The nanobody in this study covered a mixed surface of strands, helices and loops on a bacterial protein containing a HicB-like antitoxin domain. Aromatic side chains lay exposed on the strands, the helices offered small and hydrophobic residues, and charged groups were scattered around the edges. All the structures and binding effects described here came from computer prediction, so they are plausible estimates and were never measured.

Target sequence: MNYKAVIHPEPDGGFWGEIPALAGCYSQGETVEELMVNLREAATGYLEVLRAEGRTPDPEVQILELAV

Starting nanobody: QVQLVESGGGVVQTGDSLMLSCTVSGHIGYIIGMGWFRQTPRKQREFVAAIYVGSGRTIYGNSVKGRFTVSRDNAKNMVYLRMNSLKPEDTAVYFCAVSALEPTSSGGPGVEFYWGQGTQVTVSS

Here is the predicted structure of the unmutated complex.
Amino acid sequence: MNYKAVIHPEPDGGFWGEIPALAGCYSQGETVEELMVNLREAATGYLEVLRAEGRTPDPEVQILELAV
Amino acid sequence: QVQLVESGGGVVQTGDSLMLSCTVSGHIGYIIGMGWFRQTPRKQREFVAAIYVGSGRTIYGNSVKGRFTVSRDNAKNMVYLRMNSLKPEDTAVYFCAVSALEPTSSGGPGVEFYWGQGTQVTVSS
Repeated sequence: MNYKAVIHPEPDGGFWGEIPALAGCYSQGETVEELMVNLREAATGYLEVLRAEGRTPDPEVQILELAV
Repeated sequence: QVQLVESGGGVVQTGDSLMLSCTVSGHIGYIIGMGWFRQTPRKQREFVAAIYVGSGRTIYGNSVKGRFTVSRDNAKNMVYLRMNSLKPEDTAVYFCAVSALEPTSSGGPGVEFYWGQGTQVTVSS
């Protein structure tokens, strides 16, 4: 299953990120590529906890563009 | 219900240390992770640090790496932020955040996210 990630540049360089469908799933990286690897690892662990506790993940979020 | 209350904020000098704590109270389910964010008068929320309960993995924002340490007390559902070598730029309201499984039976809603009231940290030059 694919999840959408939100990437935030940090003022001092690097990035932190989150997965909106997985509340509290965060990571950090010096590059976007590194952050994506770290987010995949964090998400994998997150989903393993849900499965071990007999829970299903929340549905994938939608991201829409709104013209202004 | 579940409440998160931060404590340990205050006014300190450049170079000082502080320790923030966050007490989780109420009927909370299995905690997945705990973390800290901060917000300044400039209104931009900034990720500070997080710790995952299962793996013990910690994550830090670049502006605090090497100076701040996030930790938790497994027995007491508490998360801490040790802040060393504080700078005026660290001045902010600090919020703890917790993600946890909803305490209902299996097949119920998934994960709950909780946010604290905030504690002010002010670092004077």

Residues are numbered sequentially along each chain, with no antibody numbering scheme. In the starting model, the binder's framework residues F37 and F47 lay against target W16 and Y26, while its N62 and K65 formed polar contacts around target Q28 and E30. CDR1 and CDR2 reached the target's helical stretch from E41 to V49, and CDR3 extended from target A23 to R55. Each mutant was built on the best design so far, called the template, and compared with it.

## Mutant 1: L101->V and G110->N

With L101->V and G110->N, both in CDR3, the modelled interface improved. The smaller valine kept the leucine's contacts with target E53 and R55. Binder G110 had only grazed the target loop, whereas asparagine hydrogen-bonded to the backbone of target T56 and used its own backbone to bond to target D58. Next door, binder V111 gained a backbone hydrogen bond to D58 and a contact with target L50.

A small amide suits the exposed polar groups of a loop, and the new bonds may have secured CDR3, although the two swaps were not tested separately. This mutant became the template.

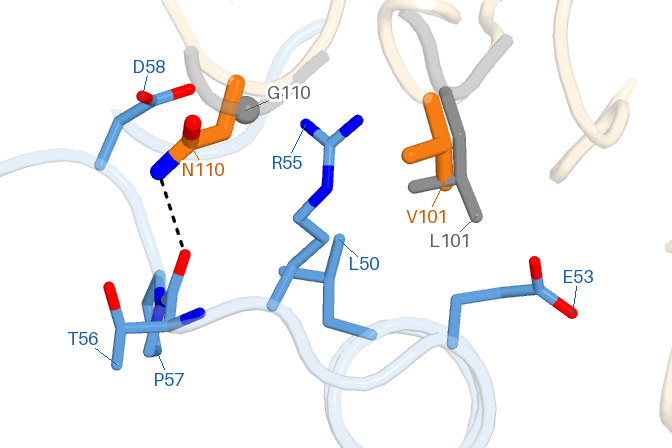
L101->V and G110->N near target L50, E53, R55, T56 and D58, with old side chains in gray, new ones in orange and target residues in blue. Throughout, dashed lines are the polar contacts of just the one model drawn; only those that persist from model to model count as bonds in the text.

## Mutant 2: Y30->R

Y30->R in CDR1 left predicted affinity essentially unchanged. Like the tyrosine, the arginine rested against target V49 and E53, and it added a salt bridge to E53. Binder I32 also gained contact with V49. Exposed salt bridges often earn little because both charges were already well hydrated, which may have been the case here. The template kept its tyrosine.

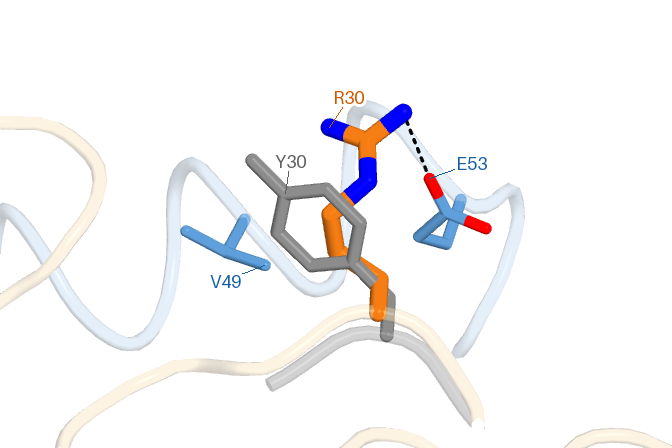
Y30->R beside target V49 and E53.

## Mutant 3: R57->H and E102->Y

Pairing R57->H in CDR2 with E102->Y in CDR3 was predicted to be severely damaging. The mutant could not be placed reliably on the target, so its contacts were unknown. In the template, binder R57 formed a salt bridge with target E41, and the backbone of binder E102 bonded to target R55. Histidine, shorter and mostly uncharged, would be a poor replacement in that bridge, but either swap could have been responsible. Both were dropped.

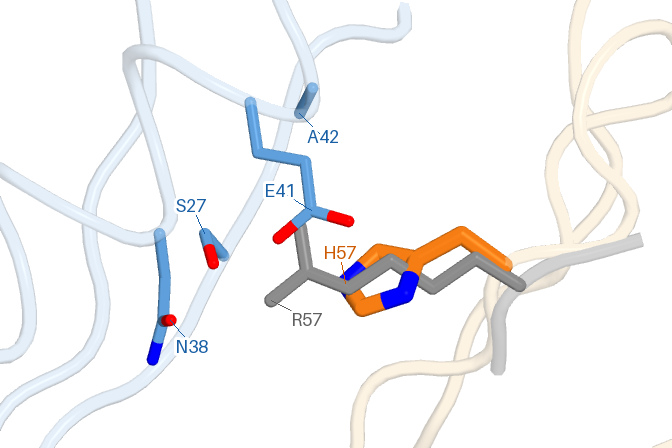
R57->H with target S27, N38, E41 and A42.

## Mutant 4: I59->T

Predicted affinity fell sharply with the single CDR2 swap I59->T, and no dependable binding geometry emerged. The isoleucine had lain across target S27 and Q28. Threonine is similarly branched but shorter and more polar, so the result suggested that this strand needed nonpolar cover, even though its own residues are polar. I59 stayed.

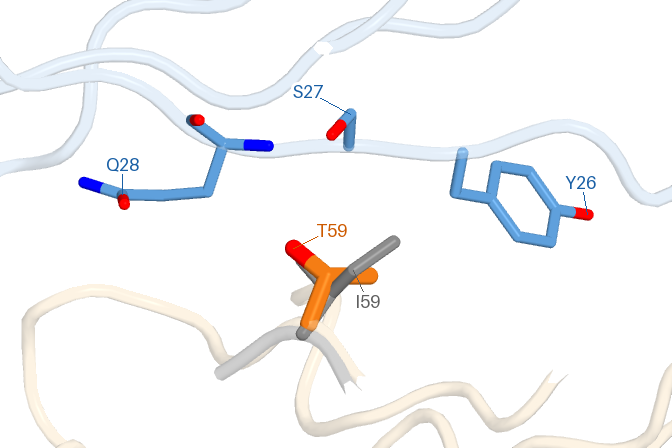
I59->T next to target Y26, S27 and Q28.

## Mutant 5: Y30->M and S99->T

The modelled interface deteriorated under Y30->M in CDR1 and S99->T in CDR3. Methionine still touched target E53 but gave up the tyrosine's contact with V49. Threonine pressed against target A23, G24 and Y46, which the serine had only brushed, while binder V111 lost its backbone bond to target D58. The extra methyl group may have nudged CDR3, or the loss at V49 may have mattered more. Neither swap was kept.

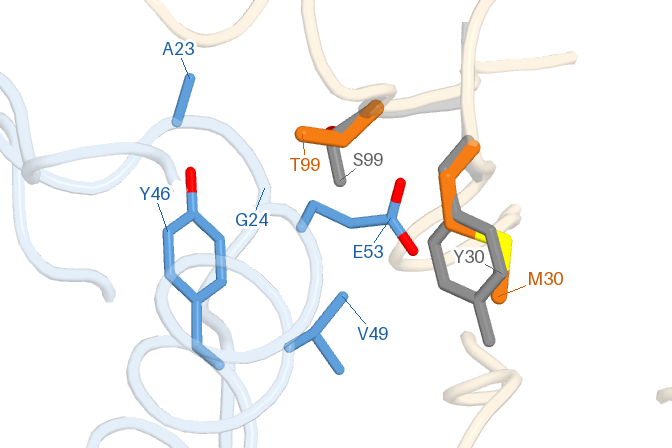
S99->T and Y30->M with target A23, G24, Y46, V49 and E53.

## Mutant 6: F113->D

F113->D in CDR3 was predicted to be tolerated, with no clear gain or loss. Phenylalanine had covered target A23, G24 and Y26. Aspartate reached only A23, and binder S99 picked up a hydrogen bond to the backbone of target G24. Since a small charged residue could stand in for it, the ring apparently contributed less than its contacts implied. The template remained as it was.

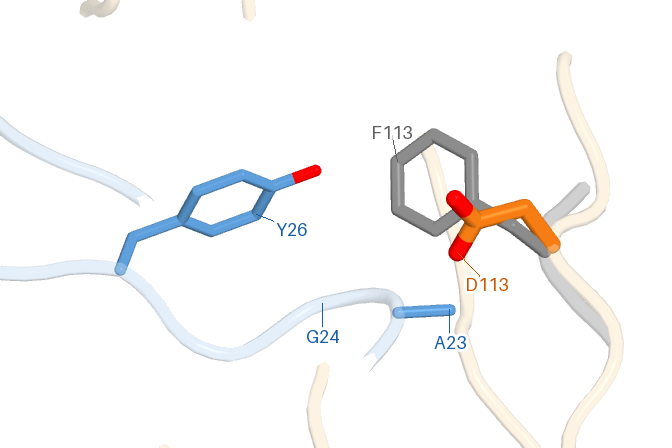
F113->D near target A23, G24 and Y26.

## Mutant 7: R57->S and F113->Y

Combining R57->S with F113->Y brought a steep drop in predicted affinity and left the binder's placement uncertain. Serine could not reproduce the salt bridge from binder R57 to target E41, and tyrosine added a hydroxyl to the ring that had lain over target A23, G24 and Y26. Lost charge and added bulk were both possible causes, and the pair was discarded.

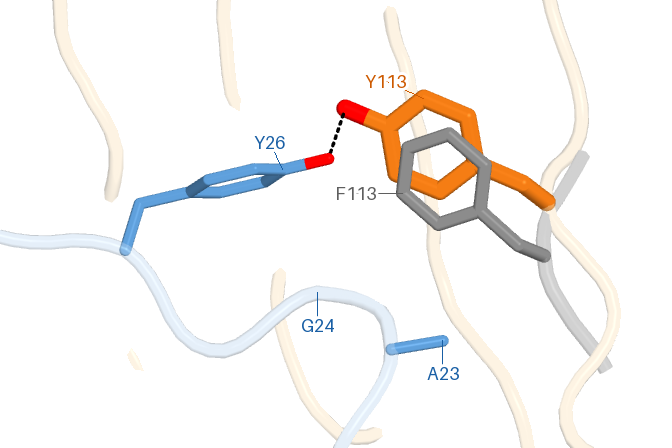
F113->Y near target A23, G24 and Y26.

## Mutant 8: Y52->V and V111->I

After Y52->V in CDR2 and V111->I in CDR3, the modelled interface deteriorated badly, with no trustworthy arrangement to inspect. Binder Y52 had hydrogen-bonded to the backbone of target Y26 and leaned on A42, and valine has neither its reach nor its hydroxyl. Binder V111 had sat against target Y46 and L50, where isoleucine might have been cramped. The effects could not be separated, and the template was retained.

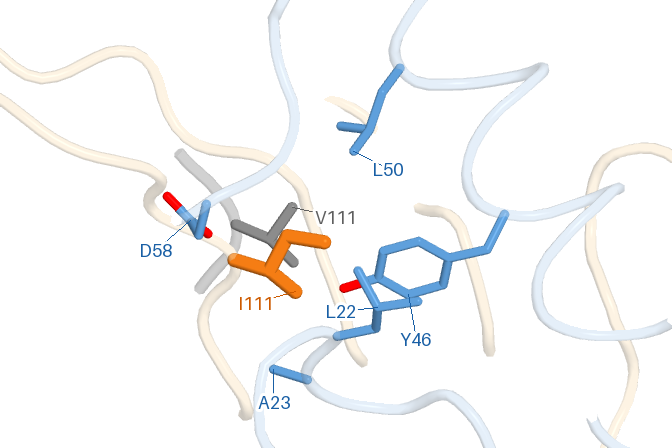
V111->I, with the mutant overlaid on the template's pose, among target L22, A23, Y46, L50 and D58.

## Mutant 9: F113->A

F113->A was predicted to be advantageous. The alanine only skimmed target A23, giving up the ring's contacts with G24 and Y26, and no new contact explained the gain. One reading is that the ring slightly crowded this spot, and that aspartate had relieved the crowding at the cost of introducing a charge. This mutant became the template.

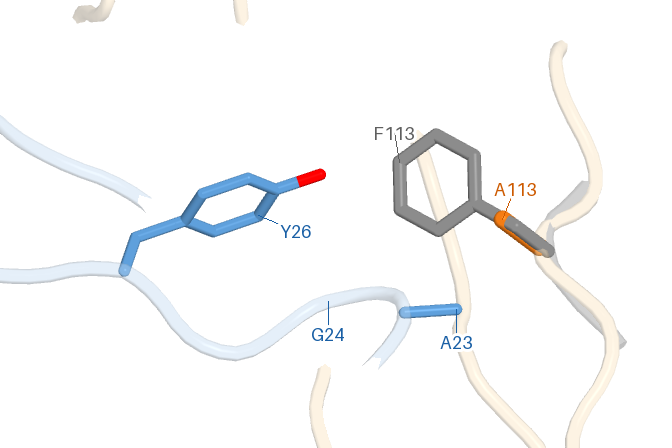
F113->A near target A23, G24 and Y26.

## Mutant 10: Y30->R and G54->F

Predicted affinity rose when Y30->R was combined with G54->F in CDR2. Arginine again kept the contacts with target V49 and E53 and formed a salt bridge to E53. Binder G54 had made no consistent contact, but phenylalanine spread over target G45, Y46 and V49. A glycine in a helix leaves a shallow hollow, well suited to a flat ring.

Y30->R alone had been neutral on the earlier template, which pointed to F54 as the likelier source of the gain. Both swaps were carried into the new template.

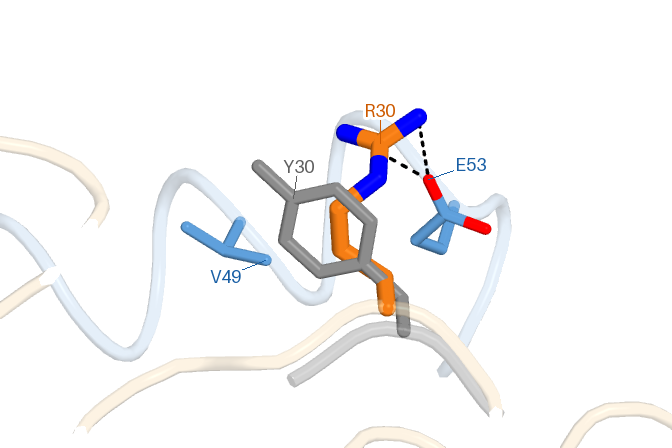
Y30->R beside target V49 and E53.

## Mutant 11: N110->Y

The CDR3 swap N110->Y proved highly damaging in the prediction. In the current template, binder N110 hydrogen-bonded to target R55, T56 and D58. Tyrosine still lay against R55 but made none of those bonds. The losses spread along CDR3: V101 left target R55, and the backbones of E102 and V111 lost their bonds to target R55 and D58, respectively. A new contact between binder N62 and target G13 did not compensate. The compact amide seemed to organize the surrounding loop, and it was kept.

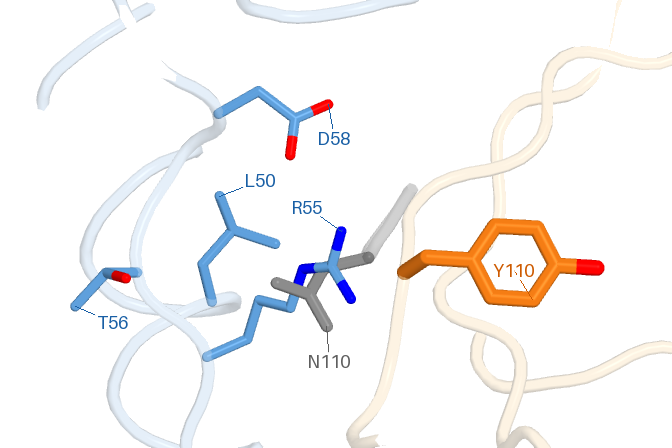
N110->Y with target L50, R55, T56 and D58.

## Mutant 12: R57->M and S99->Y

R57->M together with S99->Y lowered predicted affinity. Methionine traded the salt bridge with target E41 for a contact with A42. Tyrosine covered target A23, G24 and Y26 and hydrogen-bonded to Y26, far more contact than serine had made. Binder N110 gained interactions with target D58, but binder V111, now touching target A23, lost its L50 contact and its backbone bond to D58.

That same bond had vanished in the mutant carrying S99->T, hinting that bulk at position 99 displaced CDR3, though the missing salt bridge may also have counted. The template was unchanged.

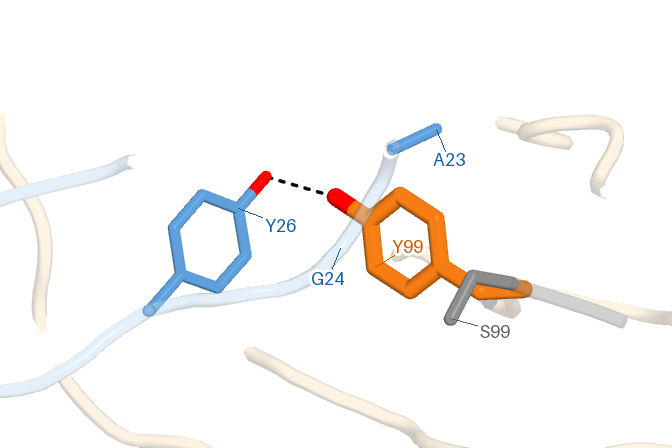
S99->Y with target A23, G24 and Y26.

## Mutant 13: F54->M and P109->D

With F54->M in CDR2 and P109->D in CDR3, predicted affinity plunged and the complex could not be modelled with confidence. Methionine removed the flat ring that had covered target G45, Y46 and V49. Binder P109 had been just within reach of target D58, so aspartate risked repelling it as well as loosening the loop. Either explanation was possible, and neither swap was adopted.

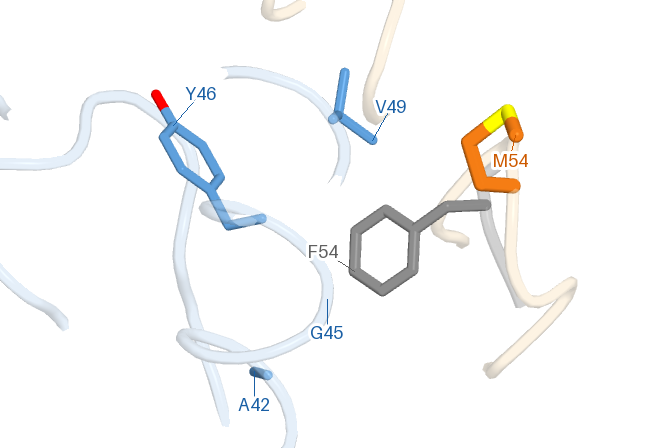
F54->M near target A42, G45, Y46 and V49.

## Mutant 14: Y52->L and V101->Y

The pair Y52->L and V101->Y caused a large deterioration of the modelled interface, leaving no credible pose. Leucine could not supply the hydrogen bond from binder Y52 to the backbone of target Y26. Meanwhile, a large ring replaced binder V101, which had nestled among target L50, E53 and R55. This mutant could not distinguish the two effects and was set aside.

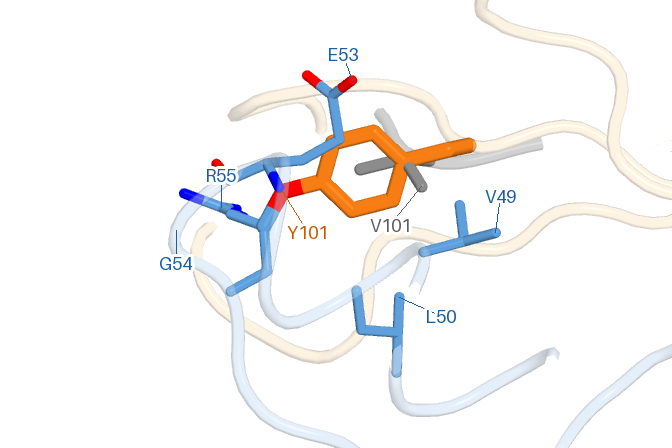
V101->Y near target V49, L50, E53 and R55.

## Mutant 15: V101->Y

On its own, V101->Y also reduced predicted affinity sharply. Tyrosine touched target L50 and R55 but no longer E53. Elsewhere, binder F54 lost target Y46, binder I59 lost target Q28, and binder N110 lost its hydrogen bond to target R55. Such scattered losses suggested that the ring shifted the whole binder. This swap could have accounted for the previous result by itself, leaving the effect of Y52->L unresolved. V101 stayed.

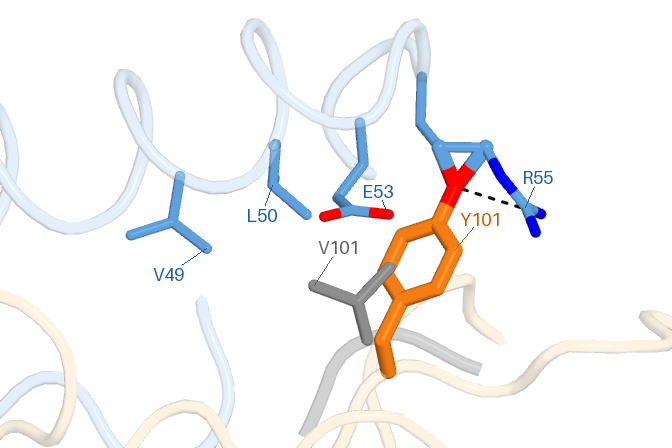
V101->Y alone, with target V49, L50, E53 and R55.

## Mutant 16: F54->Q and E102->Y

F54->Q with E102->Y was predicted to be very damaging. Glutamine retained only the contact with target V49, leaving G45 and Y46 uncovered. Tyrosine preserved the backbone bond from binder position 102 to target R55, and binder S99 gained a bond to the backbone of target A23. The visible loss was at position 54, where a polar chain seemed a poor match for the helix face. However, E102->Y had also appeared in another sharply weaker prediction and could not be cleared. Both swaps were rejected.

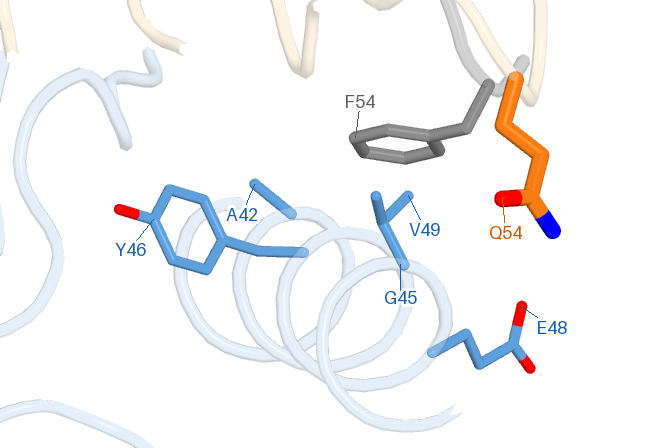
F54->Q with target A42, G45, Y46, E48 and V49.

## Mutant 17: S105->G and P109->I

The modelled interface deteriorated greatly with S105->G and P109->I in CDR3. Glycine gave up the serine's faint contact with target R55, while isoleucine lay against target E53 and R55 instead of near D58. Binder V101 and E102 lost their interactions with R55, and binder R30 lost its close fit against E53. New hydrogen bonds from binder R57 to target N38 and from binder S99 to target Y46 did not make up for this. Adding a glycine and removing a proline both tend to loosen a loop, which may have let CDR3 rearrange. The template was kept.

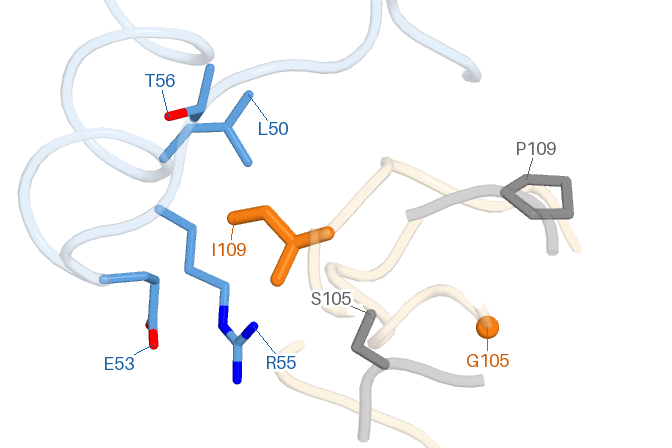
P109->I and S105->G near target L50, E53, R55 and T56, with the template overlaid on the mutant's pose.

## What the predictions favored

The best design was mutant 10, carrying Y30->R, G54->F, L101->V, G110->N and F113->A. Its predicted affinity was far above that of the starting nanobody, although its interface was modelled with only moderate confidence.

Final nanobody: QVQLVESGGGVVQTGDSLMLSCTVSGHIGRIIGMGWFRQTPRKQREFVAAIYVFSGRTIYGNSVKGRFTVSRDNAKNMVYLRMNSLKPEDTAVYFCAVSAVEPTSSGGPNVEAYWGQGTQVTVSS

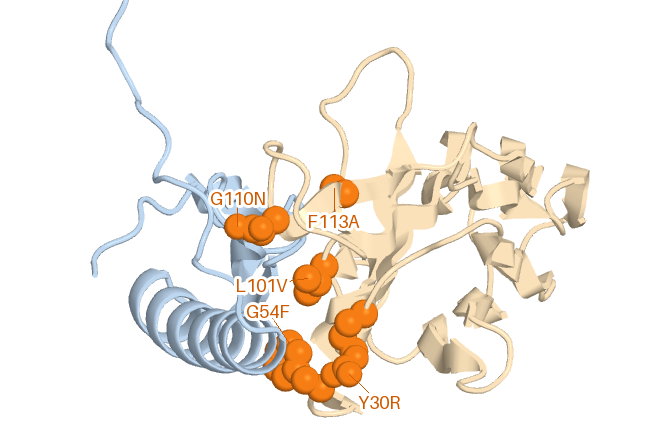
The whole final complex, with the target in pale blue, the binder in pale orange and the side chains that differ from the start as orange spheres.

On the target's strands, the predictions favored nonpolar cover, with binder I59 preferred to threonine over S27 and Q28. Binder F37 and F47 on target W16 and Y26, and binder N62 and K65 around target Q28 and E30, persisted in the final model but were never varied.

Along the helix, they favored an aromatic ring at binder position 54 over target G45, Y46 and V49. The best design also kept binder Y52 bonded to the backbone of target Y26 and binder R57 paired with target E41, although none of these three positions was swapped alone. Position 30 accepted either tyrosine or arginine.

From target L50 to D58, the models favored a compact, precisely placed CDR3: a small aliphatic residue at 101, a hydrogen-bonding asparagine at 110, and backbone bonds from 102 and 111. Near target A23 and G24, small residues fared best, with alanine at binder position 113 and, less certainly, serine at 99. The predictions argued against tyrosine at 101 or 110 and, more tentatively, against replacing binder P109 or adding any contact that cost CDR3 its hold on target R55 and D58.